# Side-chain recognition between a minibinder and a bacterial carbonic anhydrase

The target, a bacterial carbonic anhydrase: MRFCTVINCMDGRVQLPVIQYLQNRFNCEYVDVISEPGPNRILAEQTDSTLIASILSRLTISVDKHQSRQIAVVGHHDCAGNPVSKETQLEHLHKAVQFIARRYPEHTVIGLWVDENWRVEEVC

The starting binder, 65 residues long: GDEFRRALDRAAEIFDRELDEIQEEARRTGDTSGEAEAERHEAIDRAVERRTRRRRAIREAHRAS

Co-folded model of the target and the binder:
């Protein structure tokens, strides 16, 4: 059984699109989900150490216990947890991906954008 | 095999405990200043780095066996 991991927004509109994209993209049967409101902002801004520690703890369970080798971070249109322009959300997403990639150098880390039609685009 | 997976499991447990200790200290001091947050982020970062080094050592030992 192959697992990958996503740090995704809790928004219900992006769950299935992201899971389906990742299953195809990484040829994985299961996607472990770490859910936060606006995770690209949380990981980019680094203002809440408790939340960062919790995200990393859950990520480590996925990569260590399930042998996940690929990690995605998500930003999306109309995100309540990150109510800024798409340009700013993408800046947050790039920073979030770099933050995770530096700390998990053995893993593939990508950034996904979910647009206004709820379609997934790999942007970094 | 089984020994290799147990070693990886122990590394994950050490990491989780290190994160718990950082959070327990944060709760105990109650310091919410930007300096305290920066120090906690650095402590988290060092714990992640230790995890990476432990995992690399475990993999290298497994390949040699």

The site centers on a target helix running from S49 to K65, with the Q46–D48 loop at one end and R103, Y104 and E106 alongside. It offers small and nonpolar side chains such as I52, A53 and L56, bordered by polar and charged groups. Two binder helices lie against this surface.

All structures and binding outcomes described here are computer predictions, not measurements. Each trial edits the binder and is compared with the current lead, initially the starting design.

## Trial 1: R40F/R51Y

Both edits replace arginines on binder helix 2 with aromatic residues. R40 hydrogen-bonds to target S49, while R51 forms a salt bridge with target D64 and rests against T60 and Y104. The variant is a poorer predicted binder. It cannot be placed reliably on the target, so its contacts are unknown. Lost polar interactions are a plausible cause, but neither edit can be singled out.

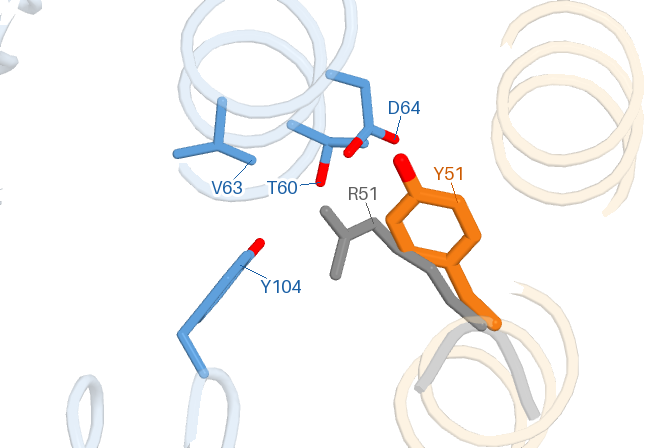
R51Y laid onto the earlier pose, with the old side chain in gray, the new one in orange, and target T60, V63, D64 and Y104 in blue. The close-ups each come from a single predicted structure, whose polar contacts are dashed; the text goes by what most predictions agree on, which may be fewer bonds.

## Trial 2: T52W

T52, on binder helix 2, only grazes target R103 and P105. Tryptophan here is computed to be unfavorable. No dependable binding geometry emerges; the large indole may simply not fit at this edge of the interface.

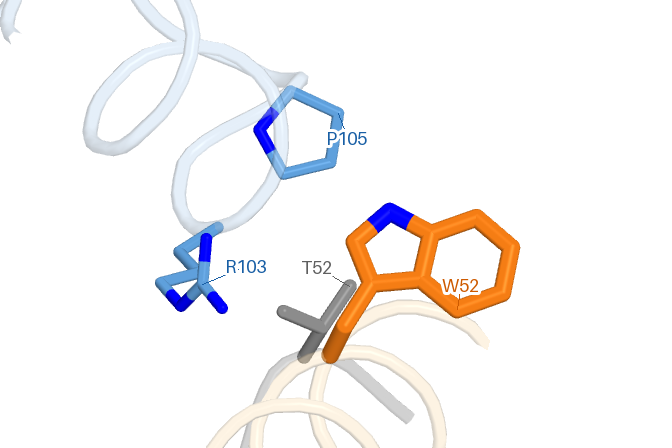
T52W beside target R103 and P105.

## Trial 3: H41R/R51Y

H41, on binder helix 2, lies against target Q46, S49 and I52 and hydrogen-bonds to Q46, while binder R51 pairs with target D64. The double edit comes out behind in the prediction. Its placement is uncertain, so the cost could lie in a long, charged side chain at 41, the missing charge at 51, or both.

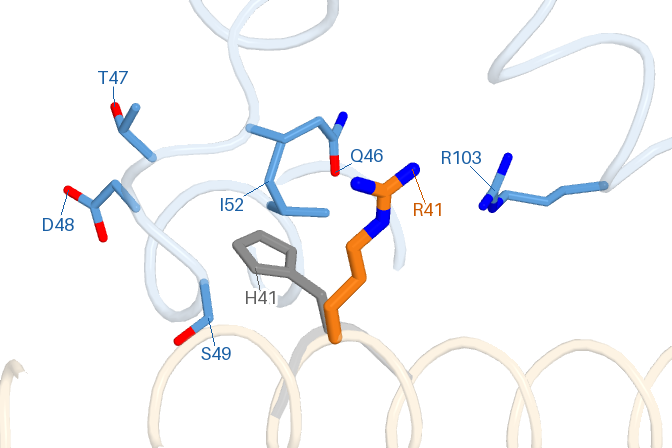
H41R laid onto the earlier pose, near target Q46, S49 and I52.

## Trial 4: L8T/R55N

L8, on binder helix 1, has no persistent target contact, whereas R55, on helix 2, forms salt bridges with target D64 and E106. Predicted binding is essentially unchanged, and the edits are not kept. T8 skims target D64 and Q67, and N55 only brushes D64. The bridge from binder D9 to target K65 disappears, but binder R56 now pairs with target E106, which may offset the losses.

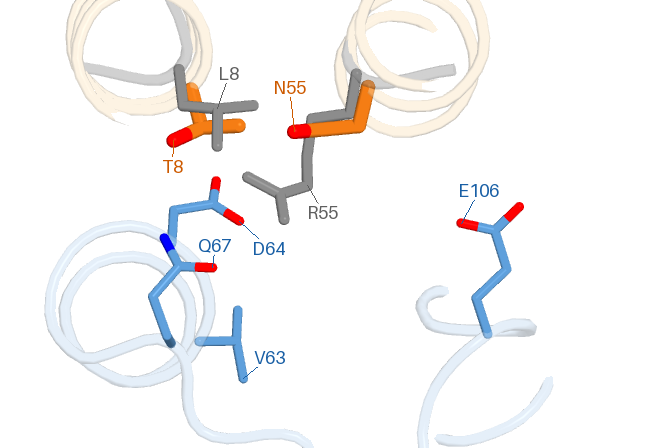
R55N and L8T with target V63, D64, Q67 and E106.

## Trial 5: H41L/V48F

On binder helix 2, H41 hydrogen-bonds to the side chain and backbone of target Q46, and V48 leans on target R103. The variant is a far better predicted binder and becomes the current lead.

L41 gives up the hydrogen bonds but still contacts target Q46, S49 and I52. F48 keeps R103 and also reaches target L56 and Y104. Burying more nonpolar surface probably outweighs the contacts lost elsewhere, including that of binder R51 with target T60. The gain belongs to the pair, since neither edit is tested alone.

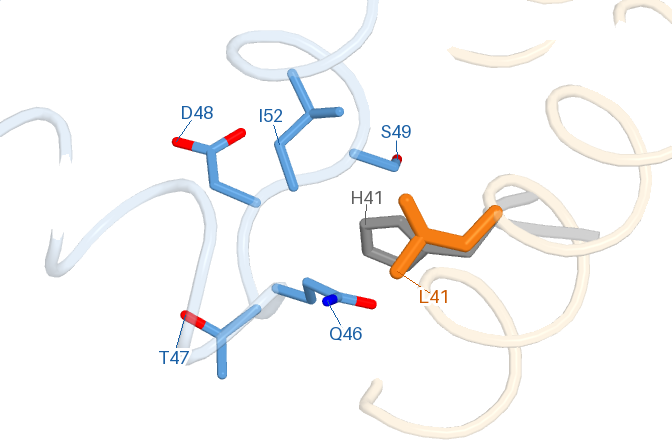
H41L among target Q46, T47, D48, S49 and I52.

## Trial 6: I44R/R59K

Binder I44 sits against target A53, and R59, farther along helix 2, forms a salt bridge with target E106. The predicted effect is strongly negative, and the variant has no trustworthy bound arrangement. Lysine preserves the charge at 59, so the likelier cause is arginine forced into a close nonpolar contact at 44, although the two edits are not separated.

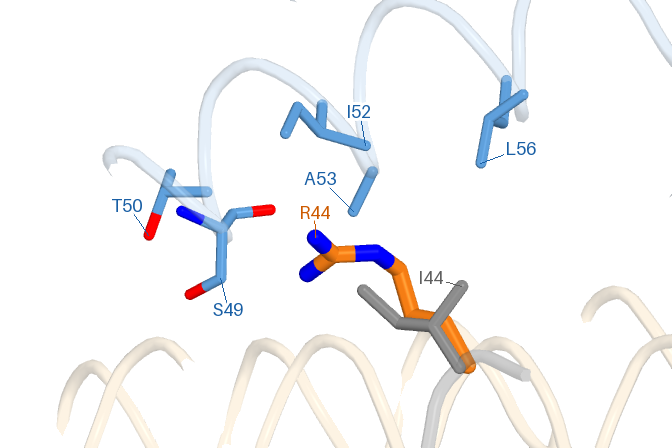
I44R laid onto the earlier pose, facing target S49, I52, A53 and L56.

## Trial 7: E37N

E37, on binder helix 2, hydrogen-bonds to the side chain and backbone of target S49 and lies near the negatively charged target D48. Asparagine is computed to be favorable and joins the current lead. N37 retains the bonds to S49, adds a hydrogen bond to the backbone of target Q46 and contacts T47. A neutral amide probably suits this loop because it can both donate and accept hydrogen bonds without repelling D48.

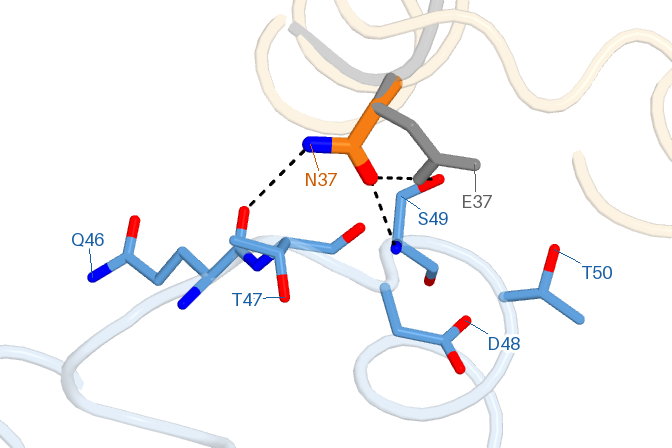
E37N beside target Q46, T47, D48, S49 and T50.

## Trial 8: A12G

The methyl group of A12, on binder helix 1, rests on target D64. Removing it leaves the prediction about level, and alanine stays. G12 makes only glancing contact with D64, and binder R59 fits less closely against target E106. Neither contact appears to contribute much.

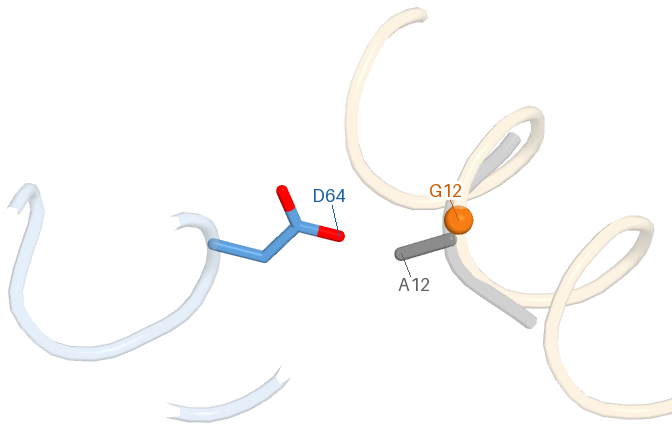
A12G next to target D64.

## Trial 9: D9S/Q23M

On helix 1 of the current lead, D9 scarcely reaches target K65, while Q23 contacts target T50 and A53 and hydrogen-bonds to the T50 backbone. The predicted effect is neutral, and neither edit is carried forward. S9 has no lasting contact, and M23 settles against target A53 and S54. Its nonpolar contact may roughly repay the lost hydrogen bond.

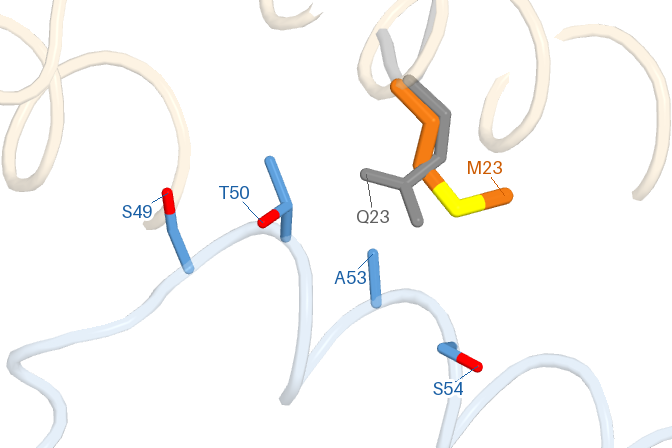
Q23M with target S49, T50, A53 and S54.

## Trial 10: Q23M/A38R

The same replacement of binder Q23, beside target T50 and A53, is paired with an edit at A38, a helix 2 residue without a regular target partner. The variant draws level in the prediction, so the current lead stands. M23 again meets target A53 and S54, and R38 finds no partner. Together with trial 9, this suggests that position 23 accepts glutamine or methionine about equally.

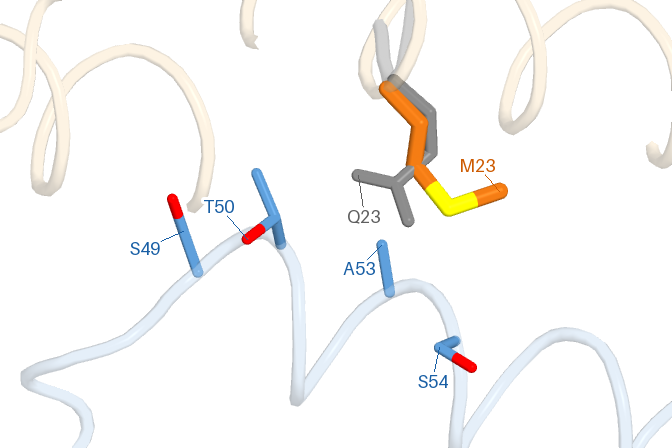
Q23M near target T50, A53 and S54.

## Trial 11: L41M/R51Y

Binder L41 lies against target Q46, S49 and I52, and binder R51 pairs with target D64. This combination comes out far behind in the prediction.

M41 keeps the leucine's contacts and extends to target F99. Y51 touches target T60 and replaces the D64 salt bridge with a hydrogen bond. Some contacts form elsewhere, but binder R55 loses its bridge to target E106. Weaker charge pairing at this acidic patch may explain part of the drop, and methionine may carry a cost of its own.

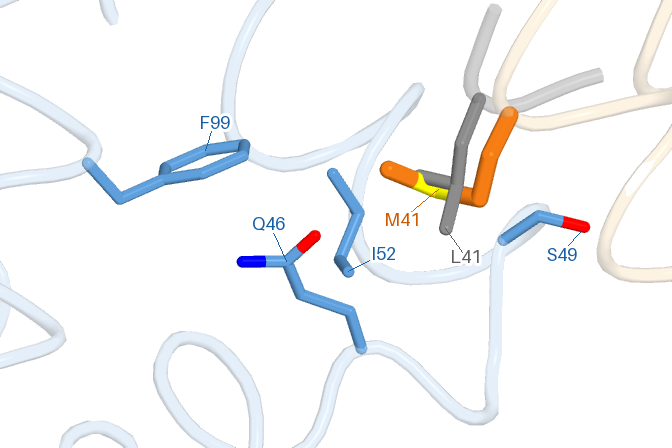
L41M among target Q46, S49, I52 and F99.

## Trial 12: Q23W/F48W

Tryptophan replaces both binder Q23, which contacts target T50 and A53, and binder F48, which meets target L56, R103 and Y104. The result is a much poorer predicted binder.

W23 lies against target T50 and S54. W48 keeps R103 and Y104 and hydrogen-bonds to the R103 backbone, but exchanges L56 for T60. Binder L41 also loses contact with target Q46 and I52, which suggests that one or both bulky rings disturb the seating of helix 2.

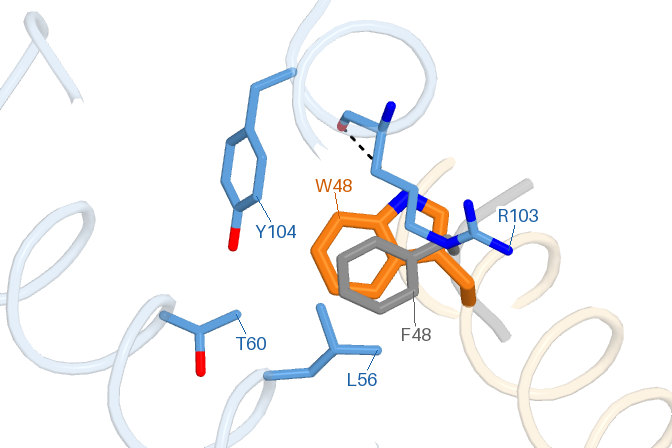
F48W with target L56, T60, R103 and Y104.

## Trial 13: A12R/R59I

Binder A12 touches target D64, and binder R59 makes a salt bridge with target E106. The pair of edits is computed to be unfavorable. R12 contacts target D64 and K65, bringing its positive charge close to the lysine's, while I59 hardly reaches E106. Repulsion at one position and a lost ion pair at the other could both contribute.

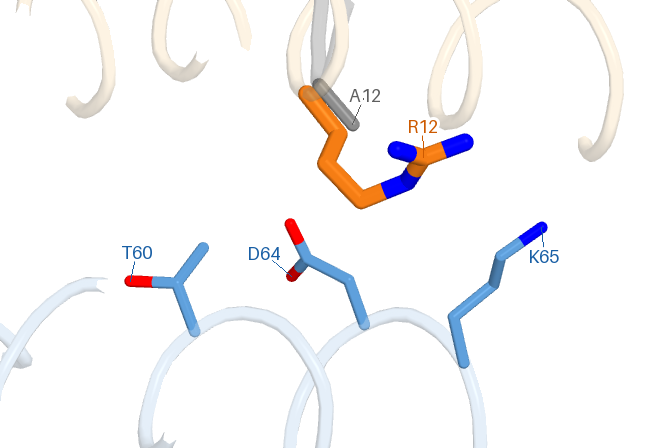
A12R beside target T60, D64 and K65.

## Trial 14: E13D/D16L

Neither E13 nor D16, on binder helix 1, holds a steady target contact in the current lead, although D16 hydrogen-bonds to target S57 in the starting design. The predicted effect is positive, and both edits enter the current lead.

D13 forms a salt bridge with target K65, and L16 covers target S57, T60 and I61. Binder L19 gains contact with target L56, while some other contacts lapse, including the hydrogen bond from binder Q23 to target T50. A broader nonpolar face, the new ion pair, or both may account for the gain.

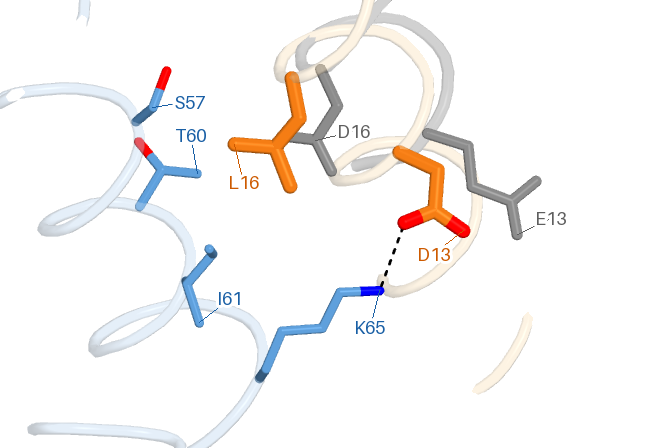
D16L and E13D with target S57, T60, I61 and K65.

## Trial 15: R51Y

Binder R51, which bridges to target D64 and lies against Y104, is now edited alone. The variant comes out behind in the prediction. Y51 contacts target T60 and D64 and hydrogen-bonds to the latter, while binder R55 loses its bridge to target E106, as in trial 11. A neutral ring seems a poor substitute for a positive charge here, consistent with every earlier variant carrying R51Y.

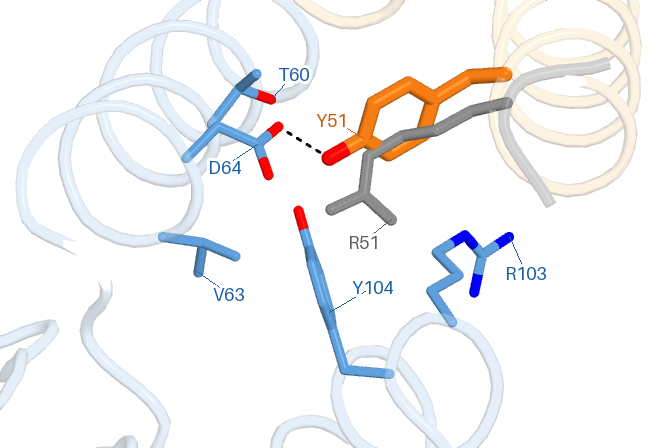
R51Y among target T60, V63, D64, R103 and Y104.

## Trial 16: E49D

E49, on binder helix 2, makes no sustained contact with the target. Shortening it makes no appreciable difference to predicted binding, and the edit is not kept. D49 also stays clear of the target, so the exchange probably preserves everything the interface depends on.

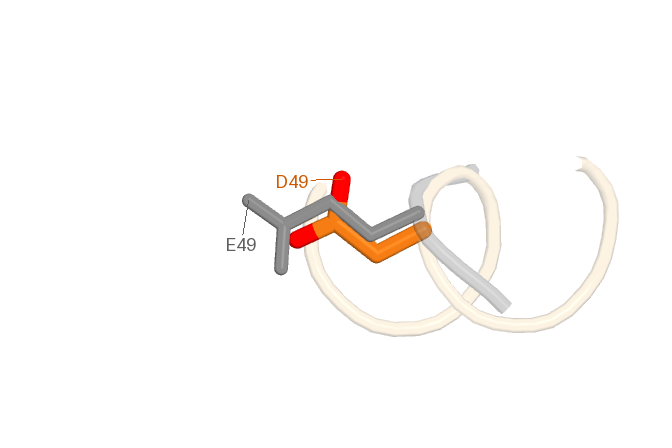
E49D, with no target residue close enough to be drawn.

## The final design

The best design of the series: GDEFRRALDRAADIFLRELDEIQEEARRTGDTSGEANAERLEAIDRAFERRTRRRRAIREAHRAS

It carries E13D/D16L/E37N/H41L/V48F, from trials 5, 7 and 14. It is a far better predicted binder than the starting design, and its interface is modelled with confidence.

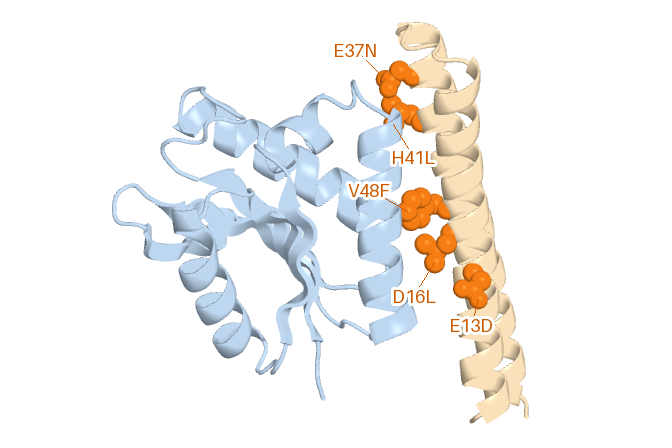
The final complex, with the target in pale blue, the binder in pale orange, and side chains that differ from the start as orange spheres.

## What this target wants from a binder

The predictions favor a nonpolar center. On binder helix 1, F15, L16 and L19 cover target L56, S57, T60 and I61. On helix 2, L41 meets target Q46 and S49, I44 rests on target A53, and F48 spans target L56, R103 and Y104. The support for L16, L41 and F48 comes from paired edits, so their individual shares are unknown.

Around that center, the predictions favor matching the local charge. Binder position 37 suits a neutral amide that hydrogen-bonds to the target near D48. Binder R51, R55 and R59 face the acidic target residues D64 and E106, with the clearest case for arginine at 51. Binder D9 and D13 pair with target K65, and binder D45 with target R103. Binder positions 8, 9, 38, 49 and 55 tolerate the replacements tried, as does 12 with glycine and 23 with methionine.

Single edits argue against tyrosine at 51, tryptophan at 52 and glutamate at 37. Paired edits suggest, less firmly, avoiding arginine at 12, 41 or 44, methionine at 41, tryptophan at 23 or 48, and removal of the charge at 40 or 59. Added bulk is favored in these predictions where it extends the nonpolar contact and leaves the charge pairing with target D64 and E106 intact.